Scientist: The target is Arabidopsis thaliana vacuolar protein sorting-associated protein 28 homolog 1 (VPS28-1): MEVKLWNDKREREMYENFAELYAIIKATEKLEKAYIRDLISPSEYETECQKLIVHFKTLSASLKDMVPNIERFAETYKMDCSAAVYRLVTSGVPATVEHRAAASASTSSSASVVAECVQNFITSMDSLKLNMVAVDQVYPLLSDLSASLNKLSILPPDFEGKIKMKEWLLRLSKMGASDELTEQQARQLHFDLESSYNSFMAALPNAGN

The starting antibody Fv, numbered sequentially along each chain, is: VH: QVQLVQSGAEVKKPGASVKVSCKASGYKFTSYGINWVRQAPGQGLEWMGWISAYYGNTNYAQKVQGRVTMTADTSTSTAYMDLRSLRSDDTAVYYCARDRGWLPYYGMDVWGQGTTVTVSS VL: DIVMTQTPLSLSVTPGQPASISCKSSQSLLHSDGKTYLYWYLQKPGQPPQLLIYEVSNRFSGVPDRFSGSGSGTDFTLKISRVEAEDVGIYYCMQSIQLPLTFGQGTKVEIK

Structure prediction before any mutation:
Amino acid sequence: MEVKLWNDKREREMYENFAELYAIIKATEKLEKAYIRDLISPSEYETECQKLIVHFKTLSASLKDMVPNIERFAETYKMDCSAAVYRLVTSGVPATVEHRAAASASTSSSASVVAECVQNFITSMDSLKLNMVAVDQVYPLLSDLSASLNKLSILPPDFEGKIKMKEWLLRLSKMGASDELTEQQARQLHFDLESSYNSFMAALPNAGN
Amino acid sequence: QVQLVQSGAEVKKPGASVKVSCKASGYKFTSYGINWVRQAPGQGLEWMGWISAYYGNTNYAQKVQGRVTMTADTSTSTAYMDLRSLRSDDTAVYYCARDRGWLPYYGMDVWGQGTTVTVSS
Amino acid sequence: DIVMTQTPLSLSVTPGQPASISCKSSQSLLHSDGKTYLYWYLQKPGQPPQLLIYEVSNRFSGVPDRFSGSGSGTDFTLKISRVEAEDVGIYYCMQSIQLPLTFGQGTKVEIK
């Protein structure tokens, strides 16, 4: 016998999203433990972890008003999923990516410089998703990103991200501070950021993690 | 209109159990958590625990851990608090209160009328 | 457990005059999510508590604008700009930064 717990489609979707959030956190915890215990290859782990991170970000955004704090959600439901919470909320990247960043050997390209680059990429992309498209909002983000990329000596001077961000900064410098990117410009910038981020991640050394 | 209606007053002897009901109406019962709060005569408010109306997960205050069971019946939109091994210092008014959200962190916006439980020999 | 301390424990106020209630927590109520988990309730004589203020300063639906909350970190204040007869009762602060939820001892507000 099926028990009816909700009266409309919107409420049903909300309950399903809560259950999915719980499942994503649990699945990430199991995946993290499997990786630490060498039960899954670094390649498989990275692929699956990225899928979970993307799903988590989408789902947490849709539940923001109802579950604004994921750590408190996990505590309340006694999930005991500290590795998952760190991965999904604090780090935002797979452990393999984090370890490659830490293994970068150059002085300016230490773990802190790689982490700075990742943070600047994510901040820029997330800001566009929040519709922050005014020049005086976007320019500082791209300037910080460009500066952090230039600190990382393992990237060649013709690295895609350096070139594309320089081109965008030039374009923005010719616009007024209160001008807004058009919808097409914002979509192109988001695409360029995503493409550059993927190339950046591929350029990081595969240290023995 | 949104309301929580609790069961009537109870008089119990030490060592007995009491089960207080809390019937929700006027809102989607499963969309909000239920807190239980008690108030001894002339005293302040003491949180006893919380239950997720949808999933049935609970979190209990340490002072009552092991003696309390909180449940929710979604088919009747009713939350229950069962307190066992009653002592004289369990004499209080017991309230159920709806949290503003799914978790017990967002403030209790709707309260039941209270259920007086008297434990005396 | 977080201890919530209210002062004064009792207030006697002439109608139309302001009242101010302090609430101090033993730990910061500011969470890493940027929110401060501090709430105010009023329990009128013979009634259950009712929510007045959520998250420090937000008036709950139906609460008159003569009630205002302020504060940060560990120090919080509830102000009533002009006390009316219907404001009589016991005021409680509560924290929800962590479980168990804990309340202040209460401040009884009376009319002179």

Colleague: Every structure and binding effect here is inferred by computation, not measured.

Scientist: How does the first step, heavy-chain swap H:Y55E with light-chain swaps L:S32R and L:L99Y, compare with the start?

Colleague: The start has no reliable placement on the target, so the old contacts are unknown. The variant is predicted to bind just as poorly and is set aside.

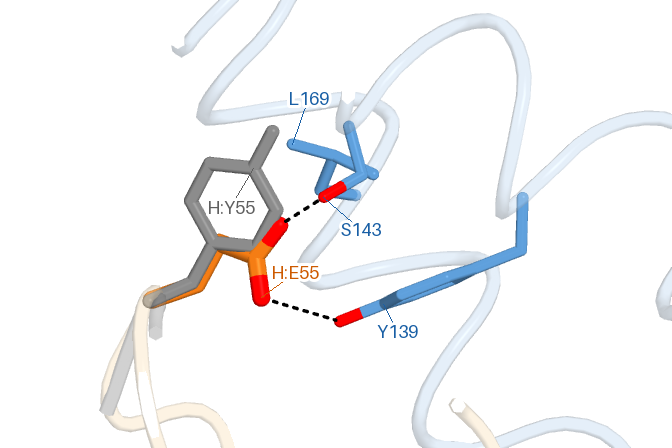
H:Y55E near target Y139, S143 and L169, with the old binder overlaid on the new pose (old side chain gray, new orange, target blue). The close-ups each come from a single predicted structure, whose polar contacts are dashed; the text counts only contacts that most of the models share.

Scientist: Might H:S31W with L:H31Y be expected to bind more poorly than the start?

Colleague: No, similarly poor binding is expected. These larger aromatics bring no dependable pose, so we keep the start.

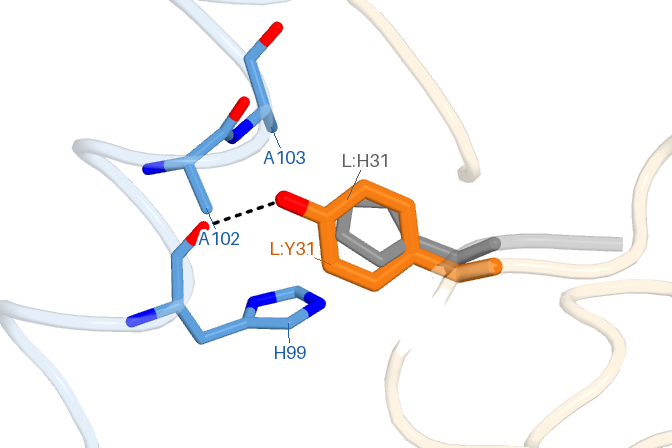
L:H31Y near target H99, A102 and A103, with the old binder overlaid on the new pose.

Scientist: What happens with L:S96W alone, in CDR-L3?

Colleague: Modelled binding stays level, with the placement still uncertain. The swap is dropped.

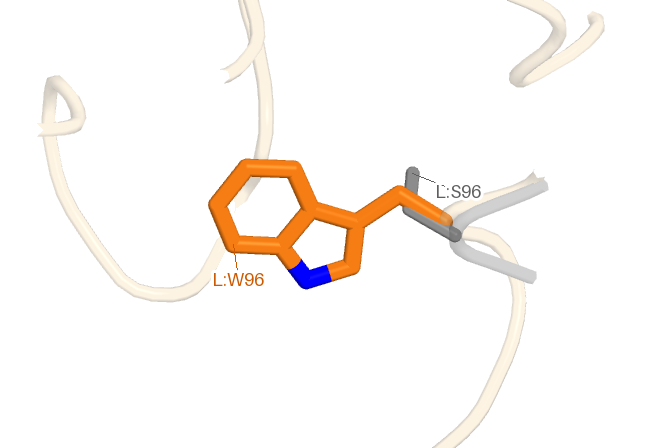
L:S96W, with the old binder overlaid on the new pose and no target residue near enough to draw.

Scientist: Is it true that H:Y55E, H:N59D and L:Q98K together weaken binding?

Colleague: No, predicted binding is comparably poor, with no trustworthy contacts to interpret. The start stays.

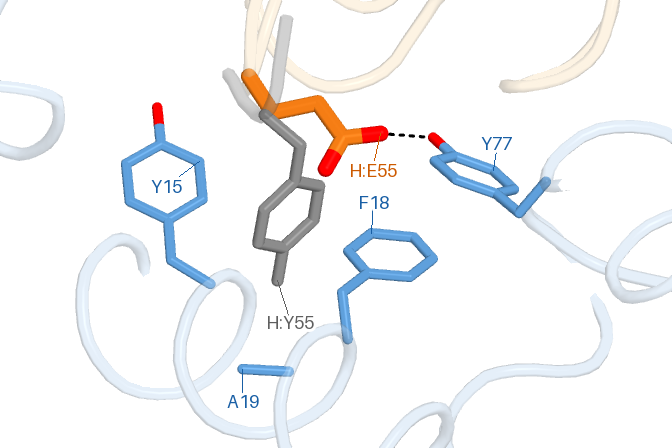
H:Y55E near target Y15, F18, A19 and Y77.

Scientist: Does pairing H:Y55E with H:N57Y in CDR-H2 enhance binding?

Colleague: No, it is predicted to be equally poor, and the pose remains unsettled. The pair is nevertheless carried forward as the best design so far.

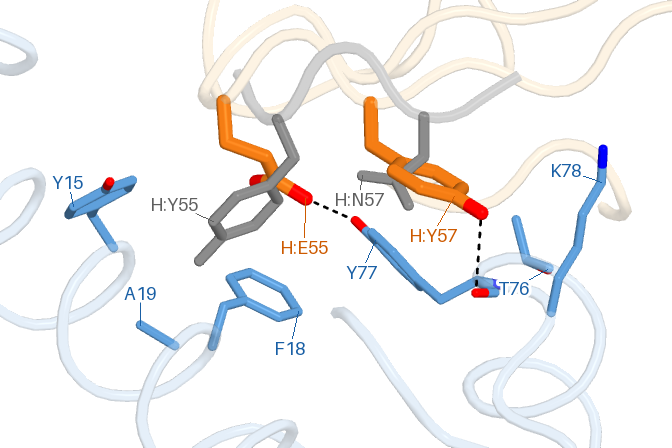
H:Y55E and H:N57Y near target Y15, F18, Y77 and K78.

Scientist: On that background, how do you rate H:T30L, H:W50S, H:Y57D, H:N59Y and H:Y106L together?

Colleague: They probably match the best design so far, again without a credible interface. None is kept.

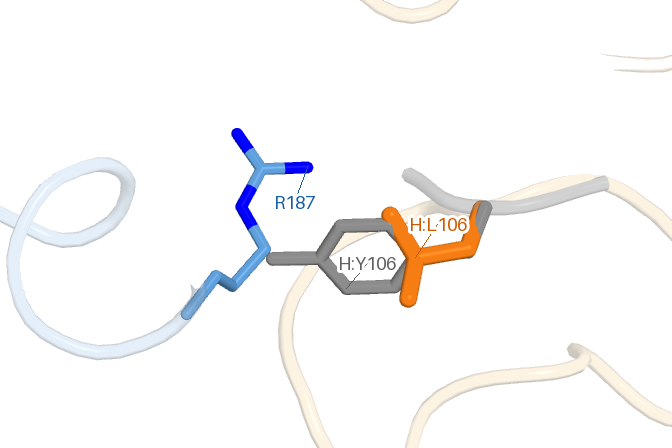
H:Y106L near target R187, with the old binder overlaid on the new pose.

Scientist: Might H:K28T with the reversion H:Y57N be expected to bind more poorly?

Colleague: No, computed binding is about as poor as before, with contacts still unclear. H:K28 and H:Y57 remain.

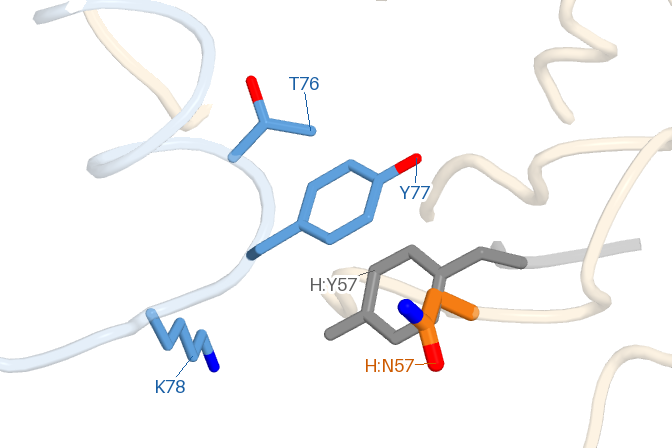
H:Y57N near target T76, Y77 and K78.

Scientist: What happens when one step combines H:K28T, H:S31L, H:N59D, H:W102F and L:Q98K?

Colleague: Predicted binding improves greatly, making this the best design so far, and a defined interface appears on a mostly helical patch. In CDR-H1, H:T28 rests against target E11, and H:L31 against target M14 and M66. H:F102 in CDR-H3 meets target F18 and M66. H:D59 forms a salt bridge with target K78, while L:K98 only grazes target R72.

Covering the hydrophobic patch while pairing a nearby charge plausibly settles the pose. Only H:S31L and H:W102F are new to this step, but the other swaps may help in their company, so none earns sole credit.

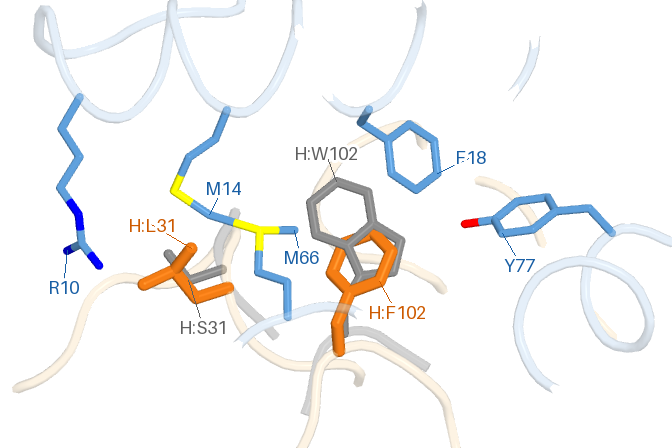
H:W102F and H:S31L near target M14, F18, M66 and Y77.

Scientist: Would I be right that H:T30V, H:Y54I, H:E55W and H:Y105Q together weaken binding? What do the old residues touch?

Colleague: H:T30 brushes target E11. H:Y54 lies against target M14, Y15 and F18, hydrogen-bonding to the backbone of M14 and Y15. H:E55 contacts target F18 and Y77 and hydrogen-bonds to the latter. H:Y105 leans on target R72 and hydrogen-bonds to target T76.

And yes, predicted binding is far worse, so the swaps are discarded. The pose becomes unreliable. Lost hydrogen bonds or crowding by tryptophan could be responsible, but this step cannot separate them.

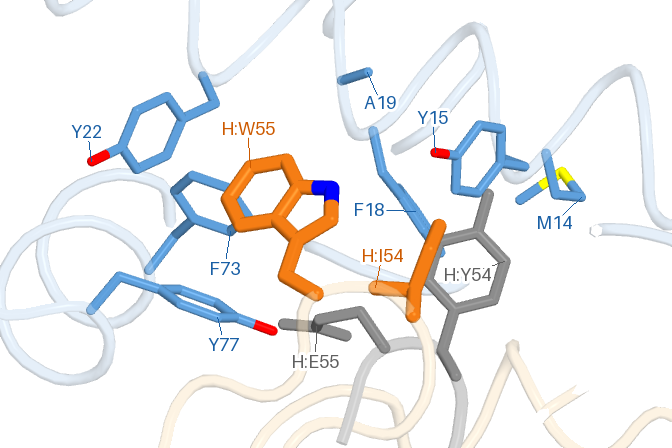
H:E55W and H:Y54I near target M14, Y15, F18 and Y77.

Scientist: Does combining H:T28P, H:T30K, H:L31R and H:Y54L enhance binding? The threonines sit by target E11, and the other two on the patch around target M14.

Colleague: Yes, stronger binding is predicted, and this becomes the best design so far. H:K30 makes a salt bridge with target E11, while H:P28 has no lasting contact. H:R31 still meets target M14, and H:L54 keeps target Y15 and F18 without the backbone hydrogen bonds. The new charge pair may outweigh that loss, and tyrosine seems dispensable here.

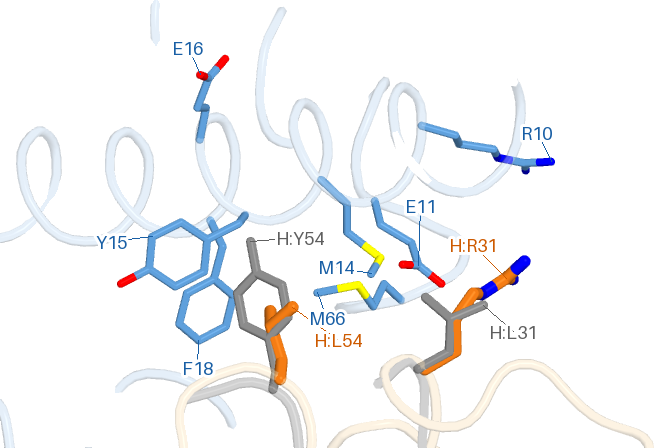
H:Y54L and H:L31R near target E11, M14, Y15, F18 and M66.

Scientist: How does H:G101N in CDR-H3 compare with the best design so far?

Colleague: The glycine has no persistent target contact. The variant is predicted to bind better and is kept. H:N101 hydrogen-bonds to the backbone of target D65. H:R31 now does so too, and settles against target M66. The amide supplies a polar group that glycine lacks, and may also steady the neighboring loop.

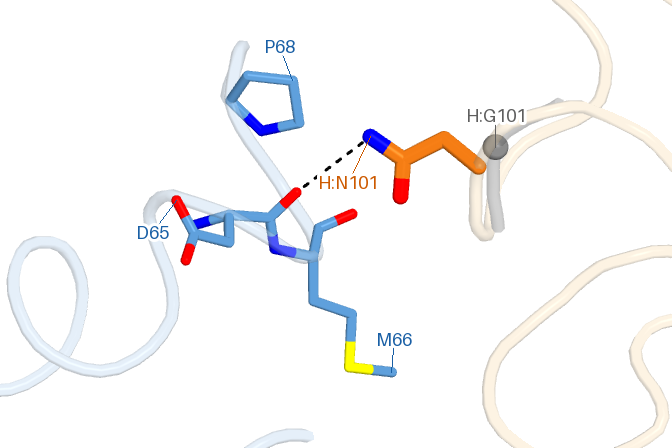
H:G101N near target D65, M66 and P68.

Scientist: Might H:Y105W be expected to bind more poorly, given the tyrosine's contacts with target R72 and T76?

Colleague: No, similar binding is expected, and the tyrosine stays. Tryptophan lies against target R72, E75 and T76, hydrogen-bonding to T76 and the R72 backbone. H:L103, H:P104 and L:H31 gain contact with target Y77, T76 and E75, respectively. However, H:K30 loses its salt bridge to target E11, H:L103 leaves target R72, and L:D33 loses its hydrogen bond to target N69. The gains and losses plausibly cancel.

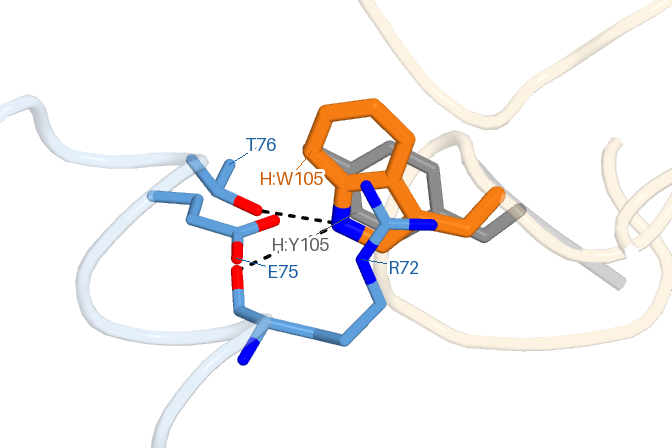
H:Y105W near target R72, E75 and T76.

Scientist: What happens with H:R31M and L:S96H?

Colleague: H:R31 engages target D65 and M66, and L:S96 has a backbone hydrogen bond with target R72. Predicted binding deteriorates sharply, so neither swap is kept. No dependable pose remains. Methionine lacks arginine's side-chain hydrogen-bond donors, and histidine may crowd target R72; either could explain the drop.

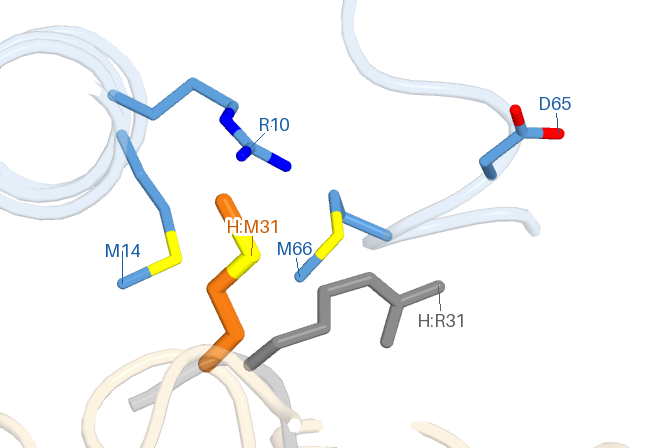
H:R31M near target R10, M14, D65 and M66.

Scientist: Is it true that H:P28T with H:K30R weakens binding? Of the old pair, only the lysine holds the target, at E11.

Colleague: No, predicted binding is comparable, and the best design so far stands. H:R30 preserves the salt bridge, and H:T28 just skims target E11. Either positive side chain seems to serve.

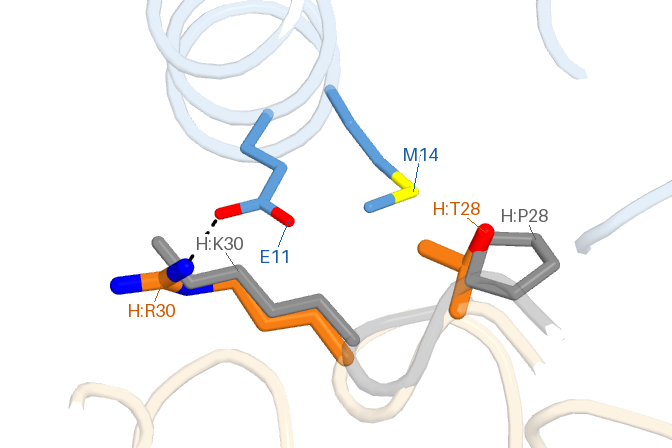
H:K30R and H:P28T near target E11 and M14.

Scientist: Which design is best overall?

Colleague: The one carrying H:K28P, H:T30K, H:S31R, H:Y54L, H:Y55E, H:N57Y, H:N59D, H:G101N, H:W102F and L:Q98K. It is predicted to bind far better than the start, with moderate confidence in its interface: VH: QVQLVQSGAEVKKPGASVKVSCKASGYPFKRYGINWVRQAPGQGLEWMGWISALEGYTDYAQKVQGRVTMTADTSTSTAYMDLRSLRSDDTAVYYCARDRNFLPYYGMDVWGQGTTVTVSS VL: DIVMTQTPLSLSVTPGQPASISCKSSQSLLHSDGKTYLYWYLQKPGQPPQLLIYEVSNRFSGVPDRFSGSGSGTDFTLKISRVEAEDVGIYYCMQSIKLPLTFGQGTKVEIK

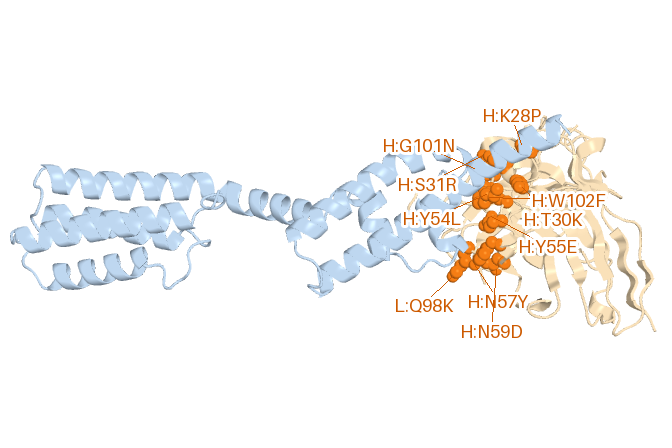
The final complex, with the target pale blue, the binder pale orange and side chains differing from the start as orange spheres.

Scientist: What does this target want from a binder?

Colleague: The predictions favor a hydrophobic center, with H:L54, H:Y57, H:F102 and H:L103 collectively covering target Y15, F18, M66, F73 and Y77, flanked by H:W50 on target T76 and H:Y106 on target P68. Around it they favor complementary charges: lysine or arginine at H:30 for target E11, and aspartate at H:59 for target K78.

They also favor hydrogen bonds from H:R31 and H:N101 to the target's D65 backbone, H:E55 to target Y77, and a polar aromatic at H:105 to target T76. On the light chain, L:S32 and L:D33 hold target E71 and N69, while L:H31, L:S96 and L:I97 meet target R72.

Only H:G101N shows a predicted gain in isolation. The predictions argue against H:R31M with L:S96H, and against H:T30V, H:Y54I, H:E55W and H:Y105Q together, both of which replace more than one hydrogen-bonding residue at once.